Designing a minibinder against a SocA-like Panacea domain

A phenylalanine ends the target chain, offering a binder both an aromatic ring and the backbone atoms of a terminus. The target is an antitoxin SocA-like Panacea domain-containing protein from Bacteroidota, possibly one domain of it, and the binder is a helical protein of 75 residues. Every structure and outcome here is predicted by computer, and none is measured.

Target sequence: MFDIDKSKAINSMLFVLNQLGAEKSDAHKVFKILYFADQKHLVNYGRPITGDTYVKMEYGPVPSFLRNVSEGNEKEGLINKTNKHFLTTSYQYDEEDLSESEVECLKEAIAENKDISFKKLTEKSHDSAWQNAQWRIDYLAMAKAVTNNPDILNYIKINALNEQMCF

Starting binder: MVEELRRRAREIVRRVAAERGVEVSEEEVDRFVAFVMKMLELLGMLEGSSYETQLRWIAFVARLFVYDLREKQRR

Backbone model:
Amino acid sequence: MFDIDKSKAINSMLFVLNQLGAEKSDAHKVFKILYFADQKHLVNYGRPITGDTYVKMEYGPVPSFLRNVSEGNEKEGLINKTNKHFLTTSYQYDEEDLSESEVECLKEAIAENKDISFKKLTEKSHDSAWQNAQWRIDYLAMAKAVTNNPDILNYIKINALNEQMCF
Amino acid sequence: MVEELRRRAREIVRRVAAERGVEVSEEEVDRFVAFVMKMLELLGMLEGSSYETQLRWIAFVARLFVYDLREKQRR
């Protein structure tokens, strides 16, 4: 199991908002970009970026801590909703809180998804990890949705069982 | 046989670090060896995999480990 890194989670969401601009920053798009970025980093580097808990929702995976941040239930005033669906922020992400690989995965996820319609983005996010979940989407399942590489899957499996030693 | 694998794990992580320009301390090498040997045990690879497969796995984990060290050293 991967634990949430709240600082990286918040700064990942700020990074996405800073890059998308106000007209593209609807909550659905922001959350799916974060899901795909976490997924990319997981399969390429053996750990997610945020470690947030992704829950199965009708229109795809949603990061629960970051949803609470977006709704003002955590870190009030940091991120605000406008027009029910759009997220804004007056804050810049902190460059020292995100690694080079985390920024790369966020940039890739943004570039791939920023101009995709709501419907197509939803369909893309209904991957096997989402389909097979009851409510909480498992990180190992997230990895299996995008790779068949047994080495990285076995590595993630051990870490998901929380039997790891110090790194 | 297990001690030989530990010896090779030290060689492998040092080689991978050198290839990537990453300095690695004795303590970091010790942590890597303990970590990767435990992973081989938990995956059943100490008894169930060839020596060649074990070394390939060790090299795979070394690349992830060294990358993580590089990120931490960048500050």
């Amino acid at each position: 199991m991967f634990d949430i890194d709240k600082s990286k989670a918040i700064n990942s969401m700020l990074f996405v908002l800073n890059q998308l601009g106000a007209e593209k920053s609807d909550a659905h798009k922001v959350f799916k970009i974060l899901y795909f970025a976490d997924q990319k980093h997981l399969v390429n580097y053996g750990r997610p970026i945020t470690g947030d808990t992704y829950v199965k929702m009708e229109y795809g995976p949603v990061p629960s801590f970051l949803r609470n941040v977006s709704e003002g239930n955590e870190k009030e005033g940091l991120i605000n909703k406008t027009n029910k669906h759009f997220l804004t922020t007056s804050y810049q992400y902190d460059e020292e809180d995100l690694s080079e690989s985390e920024v790369e995965c966020l940039k890739e996820a943004i570039a791939e998804n920023k101009d995709i319609s709501f419907k197509k983005l939803t369909e893309k996010s209904h991957d096997s990890a989402w389909q097979n979940a009851q409510w909480r989407i498992d990180y190992l399942a997230m990895a299996k949705a995008v790779t068949n590489n047994p080495d990285i899957l076995n590595y993630i499996k051990i870490n998901a069982l929380n039997e790891q030693m110090c790194f | 046989m297990v001690e030989e694998l530990r010896r090779r794990a030290r060689e492998i992580v040092r080689r991978v670090a050198a290839e990537r320009g990453v300095e690695v301390s004795e303590e970091e090498v010790d942590r890597f060896v303990a970590f990767v040997m435990k992973m081989l045990e938990l995956l059943g690879m100490l008894e169930g995999s060839s020596y060649e497969t074990q070394l390939r796995w060790i090299a795979f984990v070394a690349r992830l480990f060294v990358y993580d060290l590089r990120e931490k050293q960048r500050r």

The binder meets the target with its second and third helices. Helix 2 lies against the target's Tyr155, Ile158, Met165 and terminal Phe167, while helix 3 runs from Asp151 past Tyr45 to Ser101. Substitutions are always in the binder. Each mutant is compared with the template, the best design up to that point.

Mutant 1. L42Q and W57F alter a helix 2 leucine resting on the target's Ile158 and a helix 3 tryptophan resting on its Asp151. Computed binding goes up, and this becomes the template. Gln42 hydrogen-bonds to the target's Asn162, while Phe57 keeps Asp151 and adds Asn154 and Tyr155. The smaller ring may fit more snugly, but either substitution could be responsible.

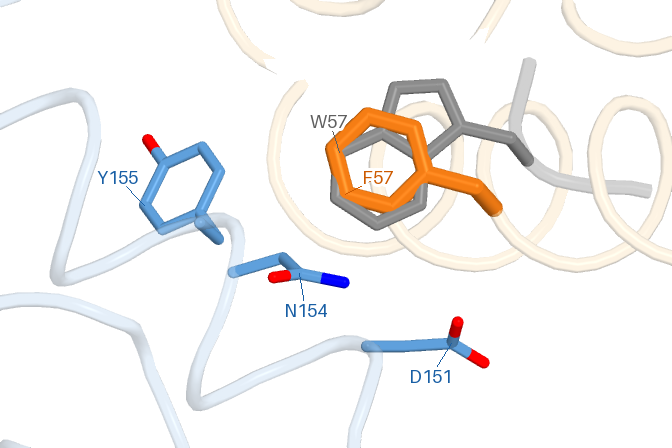
W57F beside Asp151, Asn154 and Tyr155, with the old side chain gray, the new one orange and target residues blue. The close-ups each come from a single predicted structure, whose polar contacts are dashed; the text counts only contacts that most of the models share.

Mutant 2. F35I replaces a helix 2 ring touching the target's Tyr155, Met165 and Phe167, and Y67V replaces a helix 3 tyrosine that lies on its Tyr45 and hydrogen-bonds to Ser101. Predicted affinity is higher, so both are kept. Ile35 retains only Phe167 and Val67 only Tyr45, but the binder's Glu71 now bonds to the Ser101 backbone. Removing the tyrosine may make room for it, though the two substitutions cannot be judged separately.

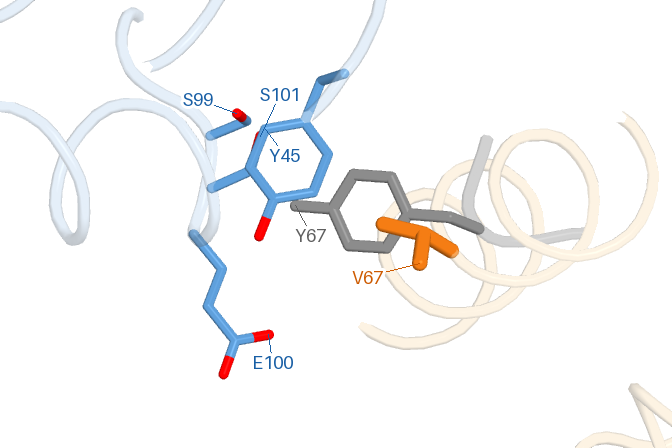
Y67V with the target's Tyr45, Ser99, Glu100 and Ser101.

Mutant 3. F60I takes the ring from a helix 3 residue in contact with the target's Asp151, Ile152 and Tyr155. Computed binding goes down sharply, and the template stands. Ile60 reaches Asp151 and Ile152 but not Tyr155, and the binder's Val61 loses the target's Phe167. The branched hydrocarbon may sit awkwardly here.

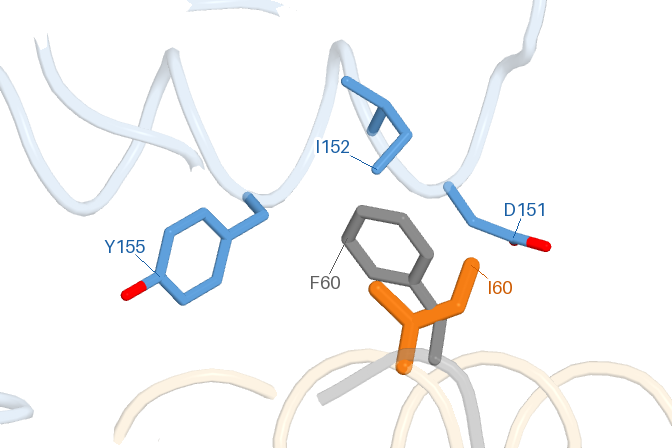
F60I with the target's Asp151, Ile152 and Tyr155.

Mutant 4. F60T swaps the same ring, on the same target residues, for a small polar side chain. The result is higher predicted affinity and a new template. Thr60 touches just what isoleucine did, so losing Tyr155 cannot alone explain mutant 3. Elsewhere, the binder's Arg63 bonds to the target's Asn44 backbone, Leu64 reaches its Ile152, and Glu71 forms a salt bridge with its Arg47. A small residue that is comfortable beside an aspartate perhaps lets the helix settle better.

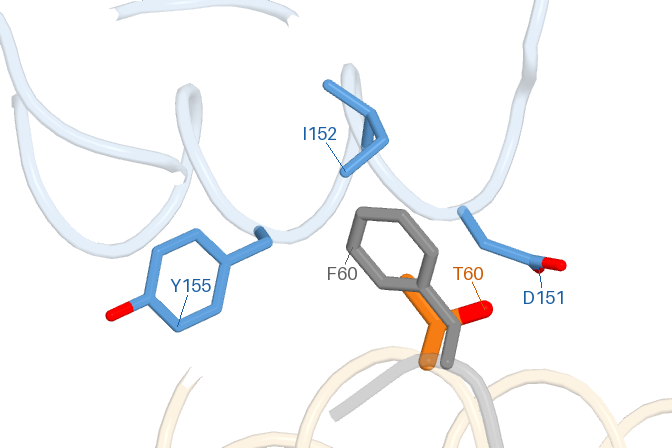
F60T with the target's Asp151, Ile152 and Tyr155.

Mutant 5. R56E reverses the charge of a helix 3 arginine that lies against the target's Asp151 and forms a salt bridge with it. Predicted affinity is far lower, and the substitution is dropped. The binder can no longer be placed reliably on the target, probably because an attraction has become a repulsion between acids.

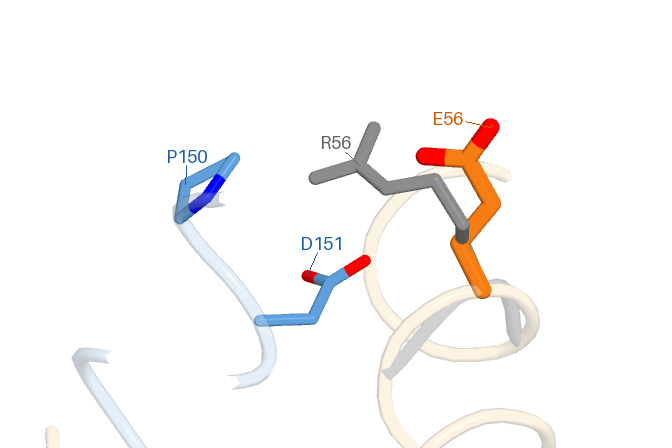
R56E, superimposed on the template's pose, near the target's Pro150 and Asp151.

Mutant 6. T60V trades hydroxyl for methyl in the threonine touching the target's Asp151 and Ile152. Computed binding goes down, so threonine stays. Val60 keeps only Asp151. Since the two side chains are nearly the same shape, polarity seems to matter, although no hydrogen bond from Thr60 to the target appears.

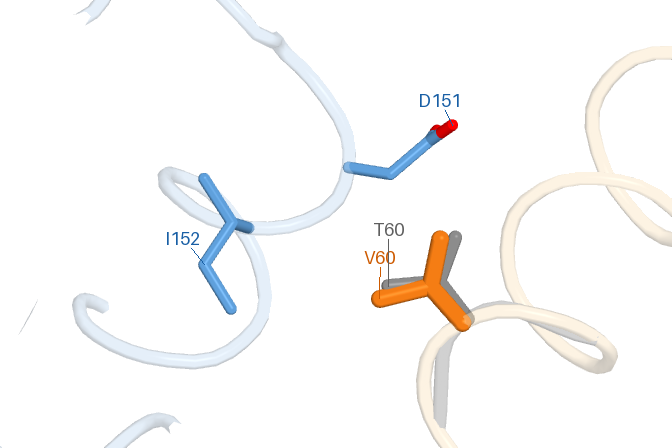
T60V with the target's Asp151 and Ile152.

Mutant 7. D68T changes a helix 3 aspartate that leans on the target's Phe167. This mutant has lower predicted affinity and is set aside. Thr68 finds no lasting partner, and the binder's Leu64 slips off the target's Ile152. Threonine, branching close to the backbone, may be unable to reach the terminal residue.

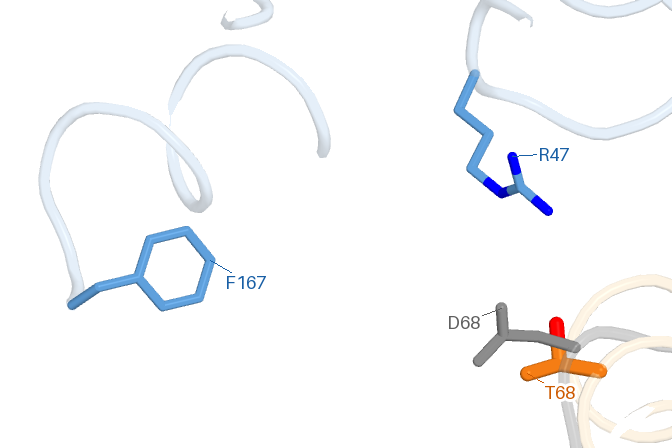
D68T with the target's Arg47 and Phe167.

Mutant 8. R75N alters the binder's last residue, which lies beyond helix 3 and has no stable contact with the target. Down goes computed binding, and arginine is retained. Asn75 has no partner either, and the binder's Leu64 again loses the target's Ile152. The local contacts do not explain this result.

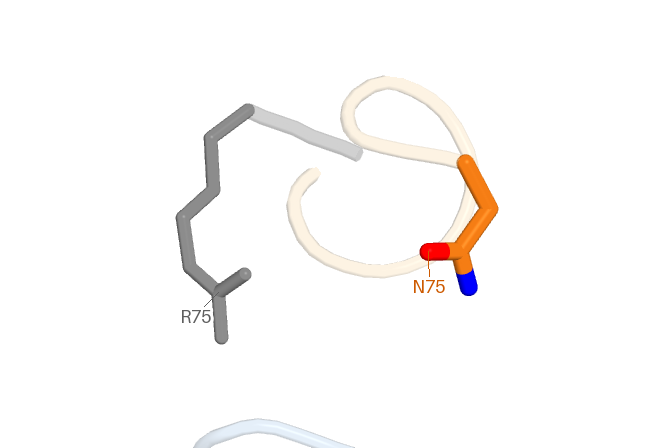
R75N, with the template superimposed on the mutant's pose and no target residue near enough to draw.

Mutant 9. V67E puts an acid in place of the valine resting on the target's Tyr45. Predicted affinity is much lower, leaving the template unchanged. Glu67 still touches Tyr45, and the binder's Arg70 gains a salt bridge to the target's Glu100, but Arg63 loses its bond to the Asn44 backbone. Partly burying a charge against a ring probably costs more than the new ion pair returns.

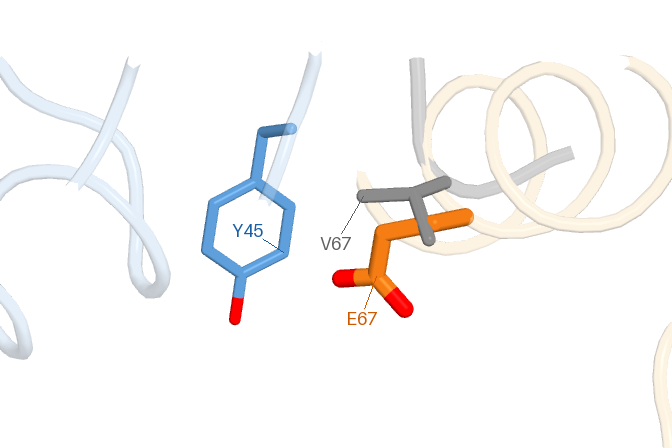
V67E against the target's Tyr45.

Mutant 10. M39Q changes a helix 2 methionine lying on the target's Tyr155 and Met165, while E71I removes the helix 3 glutamate bonded to its Arg47 and Ser99. Computed binding goes down steeply, and neither is kept. No dependable binding arrangement emerges. An amide on a hydrophobic patch and a hydrocarbon among polar groups are both plausible causes.

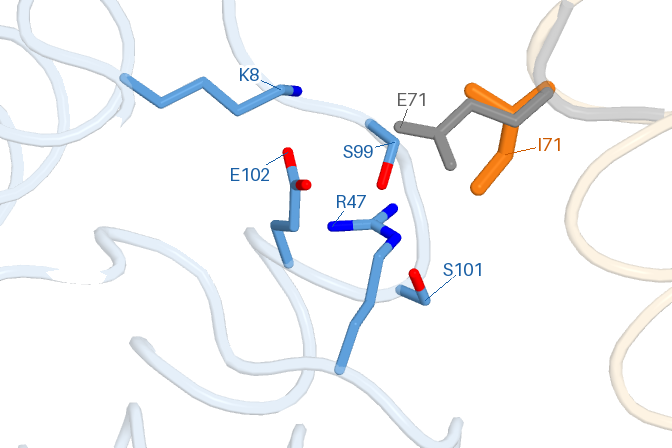
E71I, superimposed on the template's pose, among the target's Arg47, Ser99, Ser101 and Glu102.

Mutant 11. I35S shrinks the isoleucine on the target's Phe167, and Q42L restores leucine where glutamine now only grazes its Ile158, Asn162 and Met165. Predicted affinity is about the same, so the template stays. Ser35 brushes the target's last three residues, Leu42 brushes Ile158 and Met165, and the binder's Asp68 loses Phe167. Both positions look tolerant, unless opposite effects cancel.

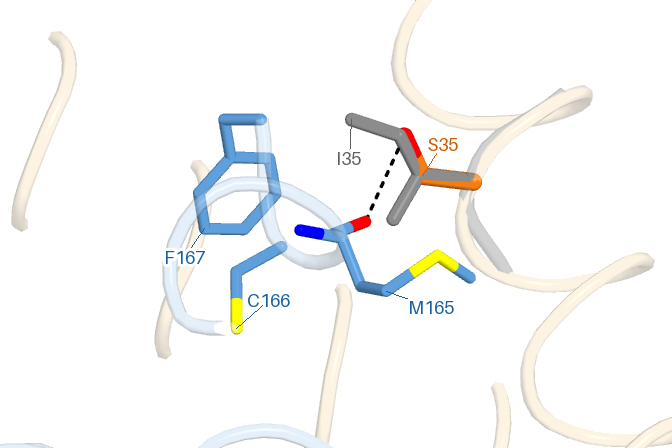
I35S with the target's Met165, Cys166 and Phe167.

Mutant 12. E71K reverses the charge that pairs with the target's Arg47 and hydrogen-bonds to its Ser99. A large drop in computed binding rules it out. Lys71 only skims the target's Tyr45 and Ser101, and the binder's Arg63 and Leu64 lose their contacts with Asn44, Tyr45 and Ile152. Repulsion from Arg47 likely disturbs this stretch of helix 3.

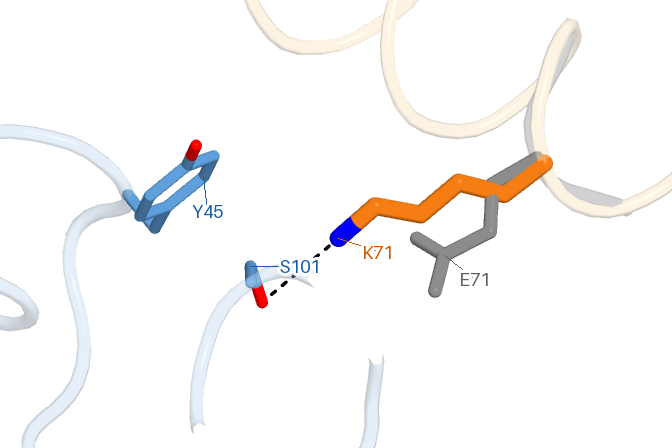
E71K near the target's Tyr45 and Ser101, with the template superimposed on the mutant's pose.

Mutant 13. R56E returns, replacing the partner of the target's Asp151, together with E71D, which shortens the partner of its Arg47 and Ser99. Predicted affinity is far lower, and both are discarded. The binder's placement is again uncertain. R56E does this on its own, so little can be learned about Asp71.

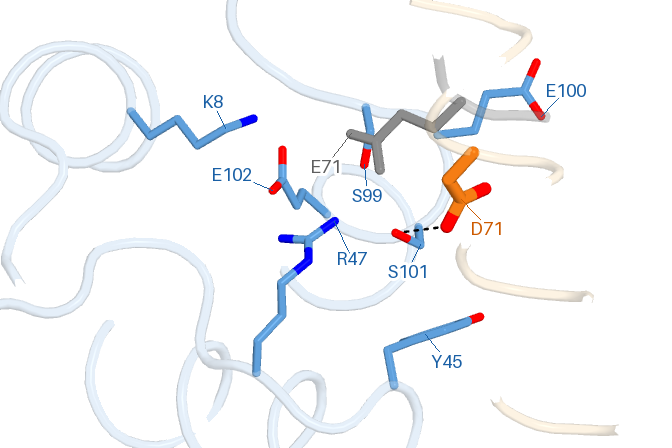
E71D with the target's Arg47, Ser99, Glu100 and Ser101.

Mutant 14. L64F enlarges a helix 3 leucine touching the target's Tyr45, Ile152 and Tyr155, and R74Q neutralizes an arginine that by now has no regular partner. Computed binding goes up, making this the template. Phe64 gives up Ile152 but spans the target's Asn44, Tyr45, Gly46 and Tyr155, whereas Gln74 hardly reaches its Glu100. A broad ring between two tyrosines is a plausible explanation, though it is not tested alone.

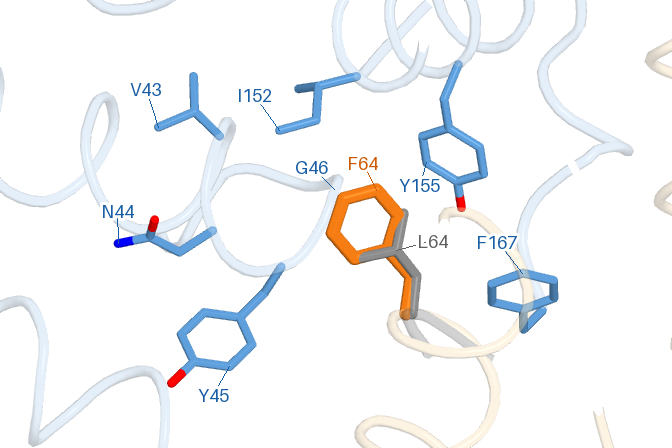
L64F with the target's Asn44, Tyr45, Gly46, Ile152 and Tyr155.

Mutant 15. M39L replaces the methionine now touching the target's Tyr155, Ile158 and Met165, and E71D shortens the glutamate bonded to its Arg47, Ser99 and Ser101. Predicted affinity is lower, and the template holds. Both new residues keep these partners, but Asp71 misses the Ser101 backbone and the binder's Arg63 loses the target's Asn44. Shorter reach or altered packing could each be the cause.

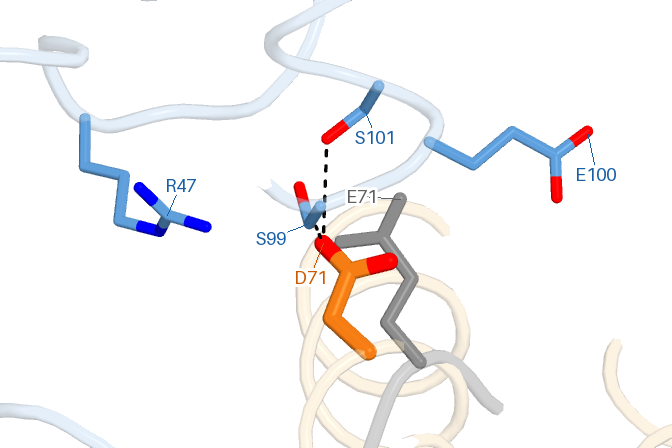
E71D with the target's Arg47, Ser99, Glu100 and Ser101.

Mutant 16. M39V shortens the methionine on the target's Tyr155, Ile158 and Met165, while Q74Y replaces the glutamine at the fringe of its Glu100. With computed binding down, neither is carried forward. Val39 reaches only Ile158, Tyr74 has no stable contact, and the binder's Lys38 leaves the target's Met165. Valine is probably too short, though the tyrosine may also contribute.

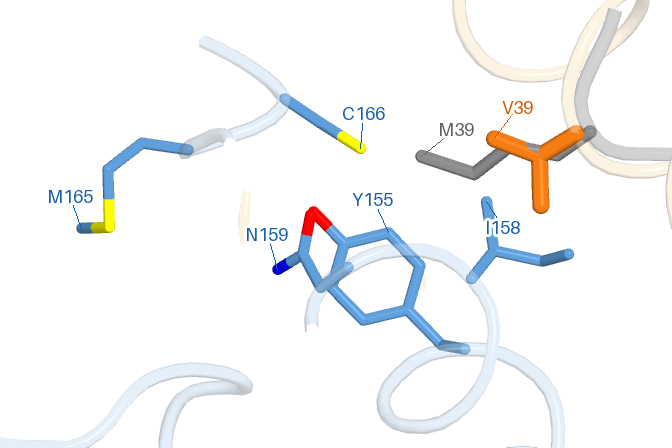
M39V with the target's Tyr155, Ile158 and Met165.

Mutant 17. L43I reshapes a helix 2 leucine on the target's Asn154 and Ile158, and F64Q replaces the ring spanning its Asn44, Tyr45, Gly46 and Tyr155. Predicted affinity is much lower, so both are dropped. The prediction settles on no trustworthy complex. A polar amide between the tyrosines is the likelier cause, but isoleucine's different branching cannot be excluded.

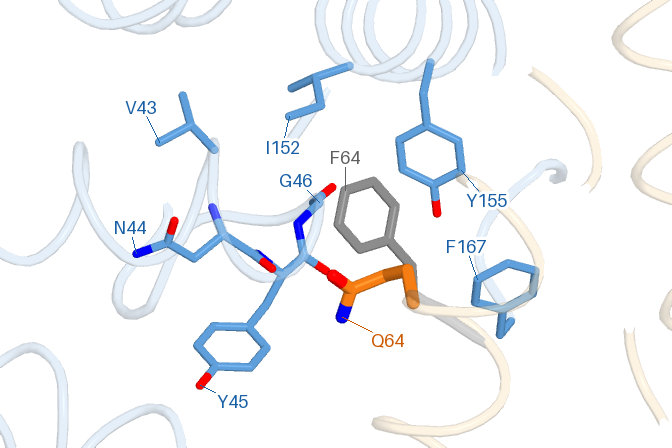
F64Q, superimposed on the template's pose, with the target's Asn44, Tyr45, Gly46 and Tyr155.

Mutant 18. L43N puts a similarly sized polar residue in place of the leucine on the target's Asn154 and Ile158. Computed binding goes down, and leucine remains. Asn43 keeps Ile158 but loses Asn154, and its amide is probably a poorer neighbor for the isoleucine.

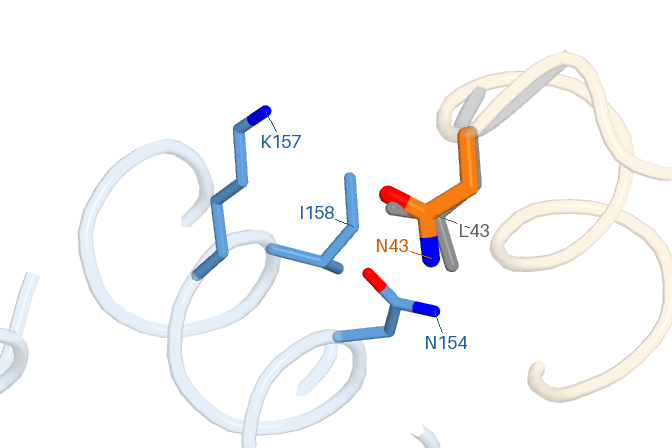
L43N with the target's Asn154, Lys157 and Ile158.

The best design is mutant 14, which carries F35I, L42Q, W57F, F60T, L64F, Y67V and R74Q. Its predicted affinity is far higher than that of the starting binder, and its interface is modelled with confidence.

Final binder: MVEELRRRAREIVRRVAAERGVEVSEEEVDRFVAIVMKMLEQLGMLEGSSYETQLRFIATVARFFVVDLREKQQR

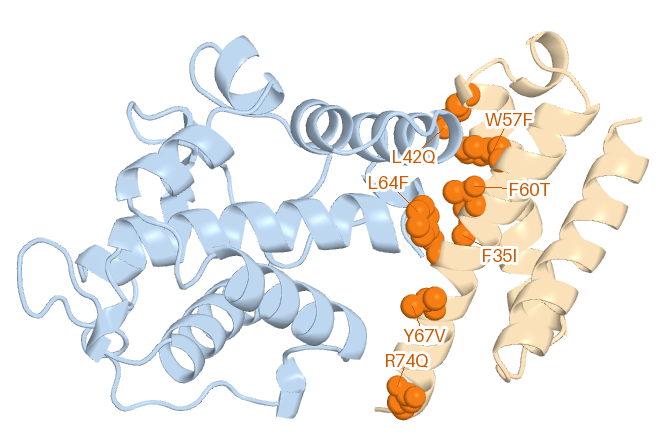
The final complex, with the target pale blue, the binder pale orange and side chains that differ from the start as orange spheres.

For this target, the predictions favor a hydrophobic center held between two salt bridges. The binder needs a positive side chain at 56, facing the target's Asp151, and an acid at 71, preferably glutamate, facing its Arg47, Ser99 and Ser101. Between them, the favored designs place phenylalanine at 57 and 64 around the target's Tyr155, valine at 67 on its Tyr45, and a small polar threonine at 60. Methionine at 39 and leucine at 43 cover the target's Ile158 and its neighbors, and aspartate at 68 leans on its Phe167. Positions 35 and 42 appear more forgiving.

The predictions argue against reversing the charge at 56 or 71, putting an acid at 67, using isoleucine or valine at 60, or placing asparagine at 43, threonine at 68 or, for unclear reasons, asparagine at 75. On the weaker evidence of paired substitutions, they also disfavor shorter or polar residues at 39 and a polar residue at 64.